The target is a DUF2132 domain-containing protein from Pseudomonadota: MNQTSKDPLHGKKLADILDELLDYYGGFDGLSREVDIRCFCIDPSVKSSLKFLRTTPWAREKVESLYLYVLRQKAKAAKQAALESENE

The starting binder is a nanobody, numbered sequentially along its chain: QVQLVESGGGPVEAGGSLRLSCAASGRTGSIFNLAWFRQAPGKEREFLSVLRLVVRGTSIADSVKGRFTMSRDPAKITVYLQMNGLKPEDTAVYYCAAATRFIPGGGYRPSDYSDWGQGTQVTVSS

Computed backbone of the complex, before any changes:
Amino acid sequence: MNQTSKDPLHGKKLADILDELLDYYGGFDGLSREVDIRCFCIDPSVKSSLKFLRTTPWAREKVESLYLYVLRQKAKAAKQAALESENE
Amino acid sequence: QVQLVESGGGPVEAGGSLRLSCAASGRTGSIFNLAWFRQAPGKEREFLSVLRLVVRGTSIADSVKGRFTMSRDPAKITVYLQMNGLKPEDTAVYYCAAATRFIPGGGYRPSDYSDWGQGTQVTVSS
Repeated sequence: MNQTSKDPLHGKKLADILDELLDYYGGFDGLSREVDIRCFCIDPSVKSSLKFLRTTPWAREKVESLYLYVLRQKAKAAKQAALESENE
Repeated sequence: QVQLVESGGGPVEAGGSLRLSCAASGRTGSIFNLAWFRQAPGKEREFLSVLRLVVRGTSIADSVKGRFTMSRDPAKITVYLQMNGLKPEDTAVYYCAAATRFIPGGGYRPSDYSDWGQGTQVTVSS
């Protein structure tokens, strides 16, 4: 039986993923530099991006893959900060 | 369903330069990685370089670092391999490859890639 807890994106809304990526990368300018999706480059908006991602499986897969990468980077940063805090 | 066509191969003298091109067509929006590999006679395919389009970045094999450079035309899905200081041991068929899924290991293995061009022959004479 596959446990839903093994899917790190379980219960995560695409809109929340996009908002977190926009926050992490400093808006659409930063996001478009990290992932090759045209709707992030040309007249981007949250509404238009969500519409495109909901109807385009390859683009959604790119965004979800980037989000998993960002979660790993945040976890690494938190671990390193805790280690440095202990050494001081 | 991505089609890849390599060009720019041919004979060249040792010390010379070549610029290979790879034109992608079809469902190019779905590409996560574009990579160059080569295969010399009787050998396995060897990783040369990769352009990642998610977590954007480039890597190049140590064996050709300083001599080979990968780049992309930002207006089209065309990638290039600039090869300088060519040696007879660079003689091989050069392949362009595309991955249409995220590759956790970074995209260094031929088995990471689902779409391949037919290859272009590079022959370096002394």

All structures here, and all verdicts on whether a mutation strengthens, weakens or preserves binding, are computed rather than measured.

## Round 1: Position 31

What does I31->N do in the binder's CDR1, where I31 hydrogen-bonds through its backbone to target K62?

It is predicted to destabilize the complex greatly, and the starting design remains the baseline. No reliable binding arrangement emerges. Asparagine has the same backbone groups, so the isoleucine side chain probably matters for holding the loop in shape.

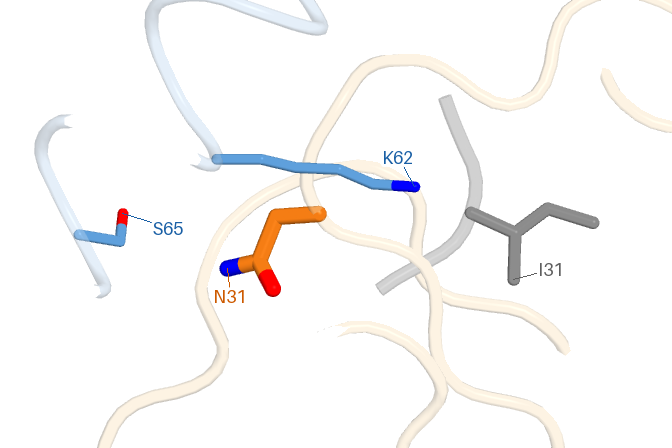
I31->N overlaid on the baseline pose near target K62 and S65, with the old side chain gray, the new one orange and target residues blue. The close-ups each come from a single predicted structure, whose polar contacts are dashed; the text counts only contacts that most of the models share.

## Round 2: Positions 56 and 102

In CDR2, R56 forms a salt bridge with target D36, lies against E34 and D36, and hydrogen-bonds to the target backbone at S32, R33 and E34. In CDR3, F102 rests on target S65. How does R56->Y/F102->I fare?

Severe destabilization is predicted, so the pair is dropped. The binder cannot be placed with confidence. Losing the arginine's polar contacts or the ring at 102 could be responsible, but the effects cannot be separated.

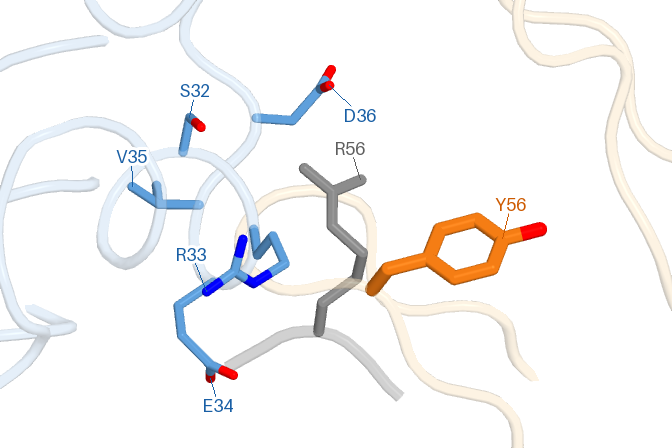
R56->Y overlaid on the baseline pose beside target S32 through D36.

## Round 3: Positions 34, 55 and 109

Binder V55 pairs its backbone with target E34 and leans on target Y69, while binder L34 and R109 make no lasting target contact. What follows from L34->I/V55->P/R109->S?

The set is predicted to destabilize the complex sharply and is discarded. There is no dependable pose to inspect. Proline is a plausible culprit, since it lacks an amide hydrogen and restricts the backbone, though the other mutations may contribute.

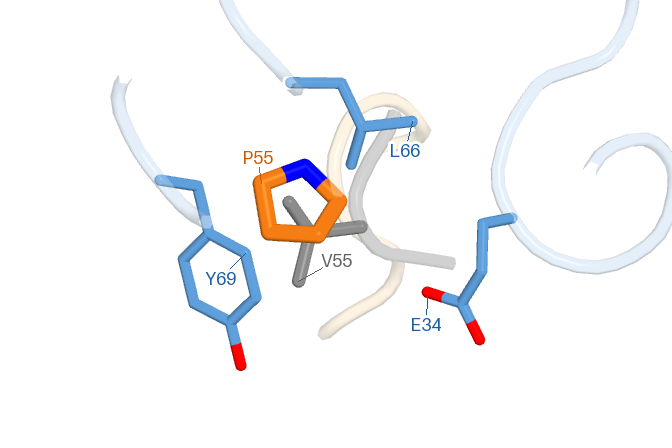
V55->P with target E34, L66 and Y69.

## Round 4: Positions 53, 56 and 101

Binder L53 touches target D36 and pairs with its backbone, R56 forms the salt bridge to that same aspartate, and R101 grazes target E61. What is the effect of L53->M/R56->H/R101->K?

The prediction is a less stable complex, so the baseline stands. M53 and K101 behave like their predecessors. H56 keeps its packing and backbone bond with target E34 but loses S32, R33 and D36, and binder V54 slips off target V35. This thinner CDR2 contact may explain the decline.

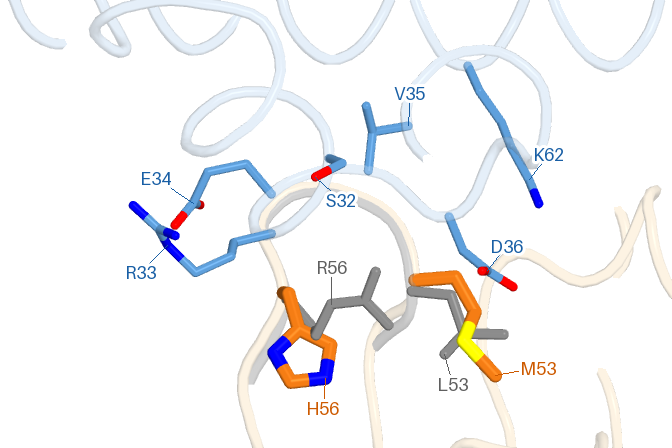
R56->H and L53->M with target S32 through D36 and K62.

## Round 5: Positions 54 and 55

Binder V54 nestles among target V35, K62 and L66, and V55 meets target E34 and Y69. What happens when V54->I/V55->I adds a carbon to each?

This is predicted to destabilize the complex greatly, and both valines stay. Modelling finds no convincing placement. Isoleucine preserves the hydrophobic character, which suggests that space is tight at one or both positions.

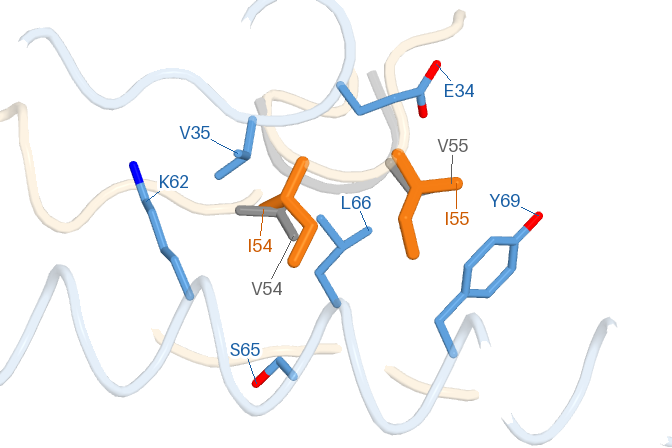
V54->I and V55->I with target E34, V35, K62, S65, L66 and Y69.

## Round 6: Position 30

Binder S30 only brushes target W58 and K62. How does the complex respond to S30->D?

A large loss of stability is predicted, so serine is retained. The variant has no trustworthy pose, and the light original contacts do not explain the result. A carboxylate may be costly to desolvate beside the tryptophan, or it may distort CDR1.

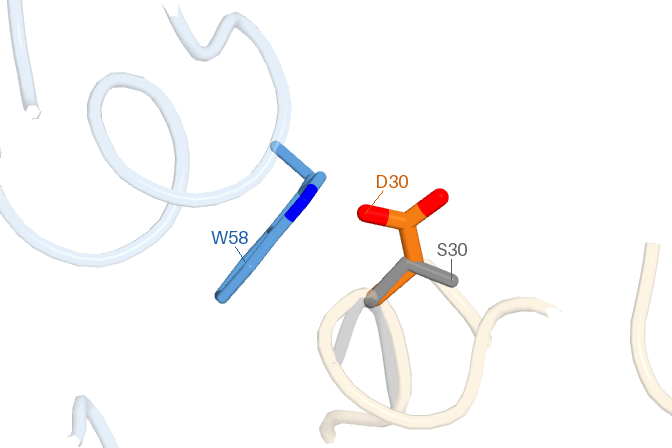
S30->D overlaid on the baseline pose next to target W58.

## Round 7: Positions 31 and 55

Binder I31 makes its backbone bond to target K62, while V55 engages target E34 and Y69. What comes of I31->V/V55->I?

The pair is predicted to destabilize the complex heavily and is set aside. The binding geometry is left uncertain. V55->I also appears in round 5, which casts suspicion on it, but it is never tested alone, and round 1 shows that position 31 is sensitive too.

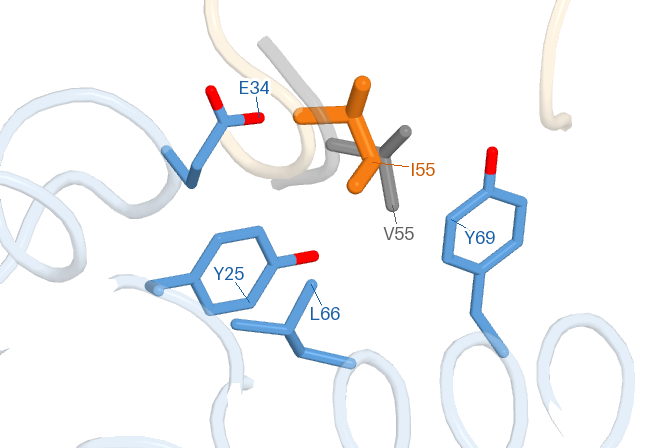
V55->I with target Y25, E34, L66 and Y69.

## Round 8: Positions 53 and 56

Binder L53 sits against target D36, and R56 makes polar contacts with target S32, R33, E34 and D36. Where does L53->F/R56->I lead?

It is predicted to stabilize the complex and becomes the baseline. F53 keeps the leucine's contacts. I56 retains the backbone bond to target E34 and lies along R33, E34, V35 and D36, although binder V54 loses target V35. Close nonpolar packing may more than repay the lost salt bridge, but neither mutation can be credited alone.

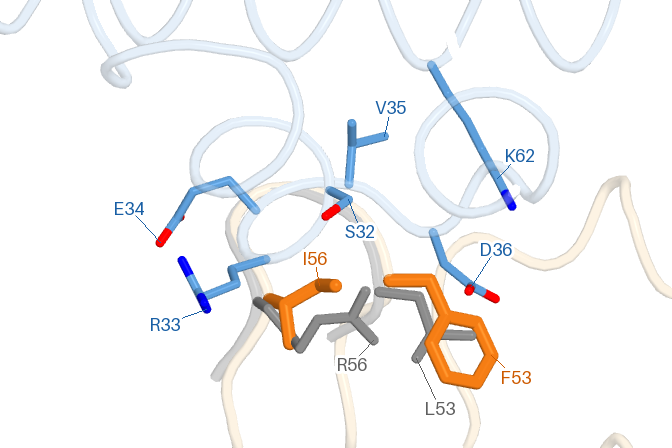
R56->I and L53->F with target S32 through D36 and K62.

## Round 9: Positions 32 and 53

Binder F32 presses against target E61 and K62, and F53 against target D36. What does exchanging both rings through F32->S/F53->T do?

Destabilization is predicted, and both phenylalanines are kept. Binder S32 has no persistent target contact, whereas T53 preserves the D36 interactions and adds a hydrogen bond to target K62. The likeliest reading is that this bond cannot make up for the lost aromatic packing.

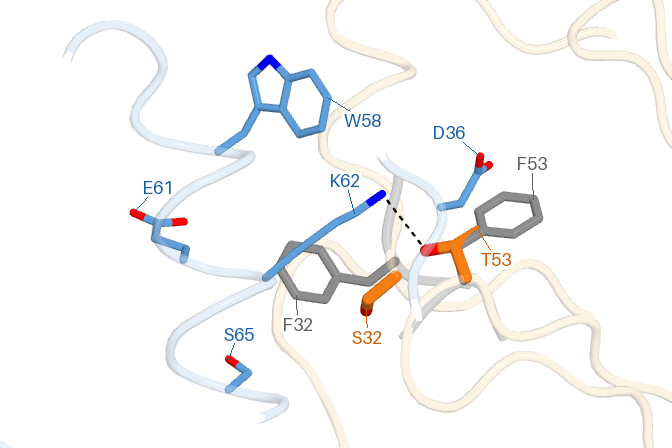
F53->T and F32->S with target D36, W58, E61, K62 and S65.

## Round 10: Position 56

Binder I56 runs along target R33 through D36. Does shortening it with I56->V matter?

Predicted stability is essentially unchanged, so I56 stays. V56 gives up target D36 but still touches R33, E34 and V35 and keeps the backbone bond to E34. A small branched hydrophobic side chain appears sufficient here.

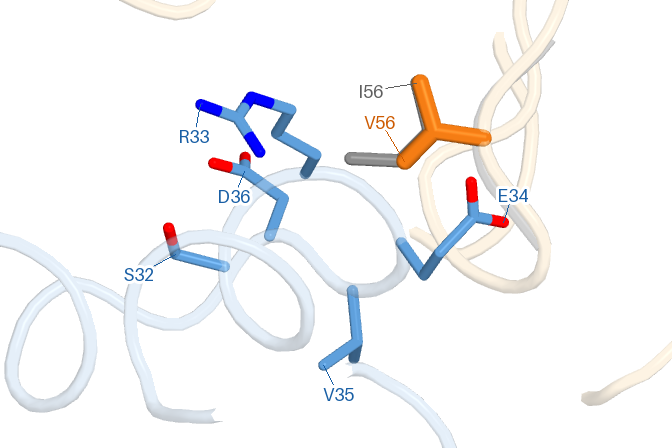
I56->V with target S32 through D36.

## Round 11: Position 102

Binder F102 lies on target S65. What does an added hydroxyl, F102->Y, bring?

The complex is predicted to be about as stable as before, and the baseline keeps F102. Y102 makes the same contact with target S65, suggesting that the ring does the work and the hydroxyl adds little.

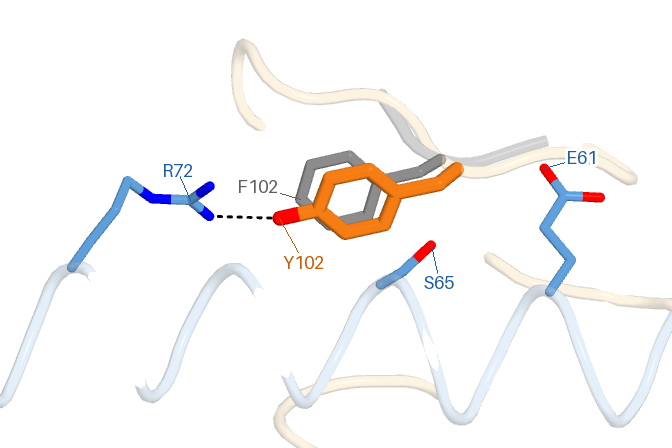
F102->Y with target E61, S65 and R72.

## Round 12: Position 29

Binder G29 offers only a backbone hydrogen bond to target K62. What happens when G29->V gives it a side chain?

This mutation is predicted to stabilize the complex and is carried forward. V29 keeps the bond and now rests against target W58. Covering part of that broad aromatic surface, which glycine has no side chain to reach, probably accounts for the gain.

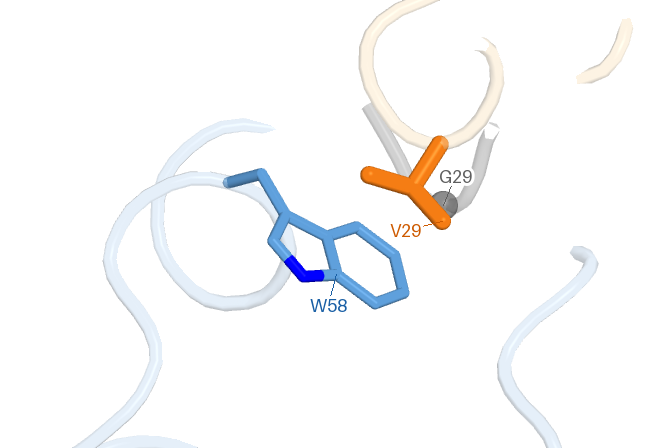
G29->V beside target W58.

## Round 13: Positions 31 and 32

Binder I31 bonds through its backbone to target K62, and F32 covers target E61 and K62. How does I31->M/F32->V turn out?

It is predicted to destabilize the complex severely, leaving the baseline as it is. No credible pose is found. Both positions figure in earlier losses, so altered loop support at 31, the missing ring at 32, or both could be the cause.

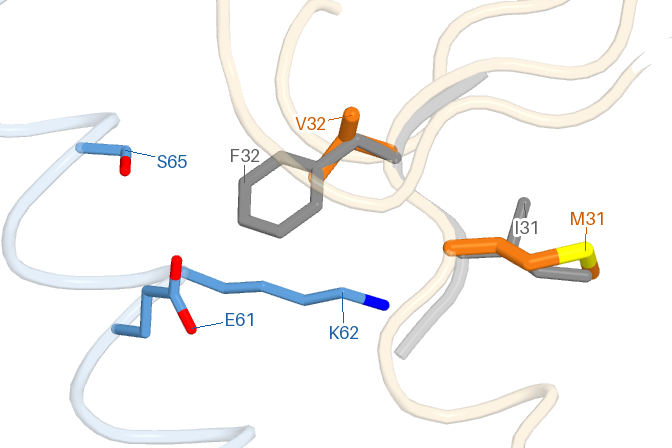
F32->V and I31->M overlaid on the baseline pose near target E61, K62 and S65.

## Round 14: Position 104

In CDR3, P104 just skims target R72. What does the much larger side chain of P104->W do?

It is predicted to leave stability about the same and is not adopted. W104 spreads over target L68, Y69 and R72, so contacts alone do not explain the outcome. Losing proline's rigidity may offset the added packing.

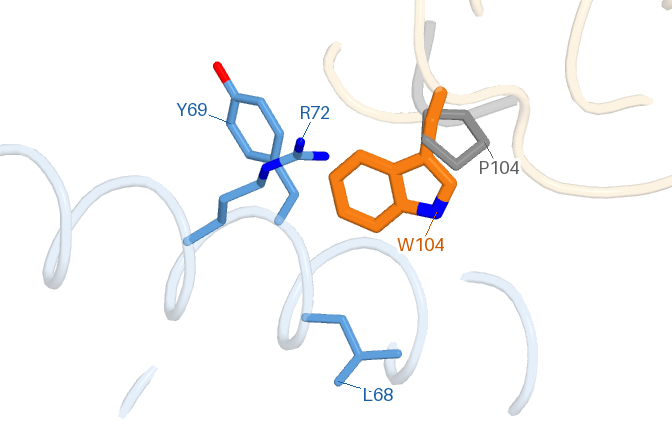
P104->W with target L68, Y69 and R72.

## Round 15: Positions 29, 30 and 114

Binder V29 touches target W58 and bonds to K62, S30 lightly brushes both, and S114 has no regular target contact. What results from V29->N/S30->Y/S114->D?

Together they are predicted to stabilize the complex, giving a new baseline. N29 keeps the valine's interactions, Y30 settles against target W58, and binder F32 now also reaches target S65. D114 still makes no lasting contact. Aromatic packing by Y30 is an appealing explanation, though no variant isolates it.

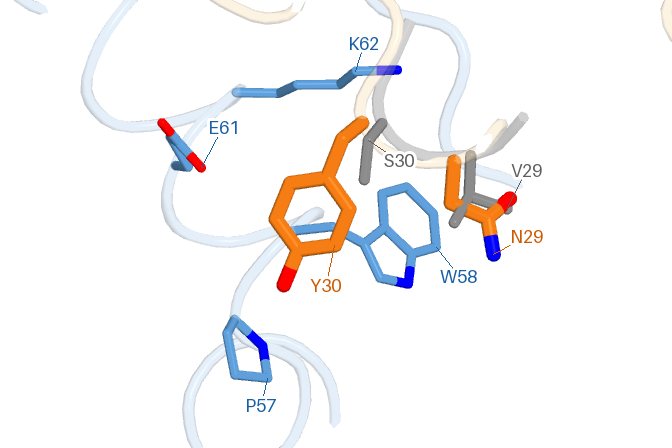
V29->N and S30->Y with target P57, W58, E61 and K62.

## Round 16: Positions 29, 53 and 54

Binder N29 contacts target W58 and K62, F53 pairs with the backbone of target D36, and V54 sits against target K62 and L66. What does N29->I/F53->L/V54->D do?

Strong destabilization is predicted, and the set is rejected. The binder has no well-defined placement. Putting a charged aspartate against hydrophobic target L66 seems the most likely cause, although the other mutations may share the blame.

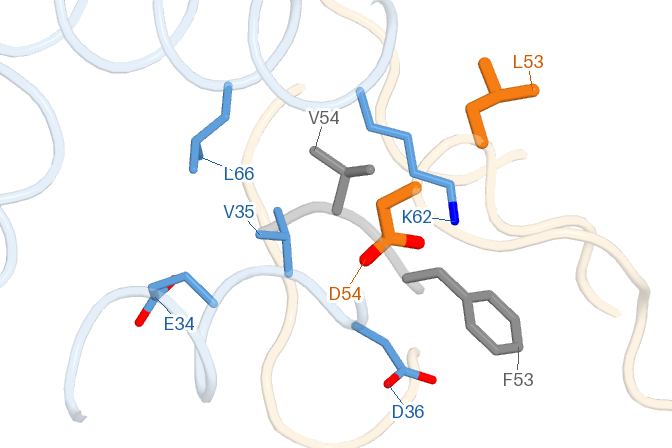
V54->D and F53->L with target E34, V35, D36, K62 and L66.

## What the predictions favor

The best design comes from round 15. It carries G29->N/S30->Y/L53->F/R56->I/S114->D and is predicted to form a far more stable complex than the starting nanobody, with a confidently modelled interface.

Its sequence is: QVQLVESGGGPVEAGGSLRLSCAASGRTNYIFNLAWFRQAPGKEREFLSVLRFVVIGTSIADSVKGRFTMSRDPAKITVYLQMNGLKPEDTAVYYCAAATRFIPGGGYRPSDYDDWGQGTQVTVSS

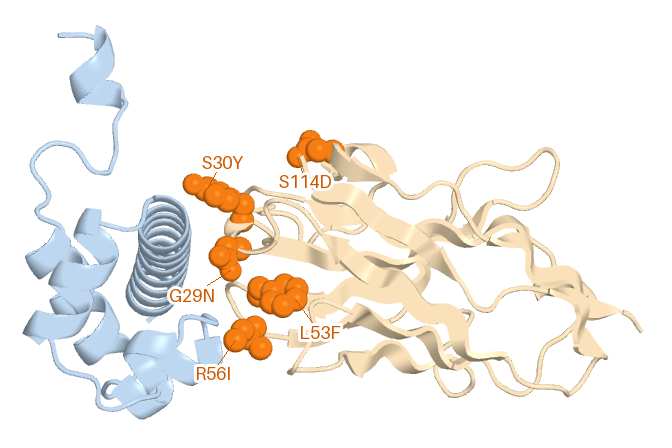
The whole final complex, with the target pale blue, the binder pale orange and side chains that differ from the start as orange spheres.

In CDR2, the predictions favor backbone pairing with target E34 and D36, supported by hydrophobic side chains: phenylalanine at 53, valine at 54 against target K62 and L66, valine at 55 against target Y69, and isoleucine or valine at 56. The binder's framework R72 supplies a salt bridge to target D36, and position 56 needs no charge.

In CDR1, they favor backbone bonds from positions 29 and 31 to target K62, with I31 retained and F32 lying over target E61, K62 and S65. Target W58 is best covered, by valine or asparagine at 29 and probably by tyrosine at 30. In CDR3, phenylalanine or tyrosine at 102 suits target S65, while tryptophan at 104 brings no predicted gain.

The clearest things to avoid are aspartate at 30 and asparagine at 31. With less certainty, because they are tested only in combinations, the predictions also disfavor other replacements of I31, removing the ring at 32 or 102, enlarging the CDR2 valines, aspartate at 54, proline at 55, and histidine or tyrosine at 56.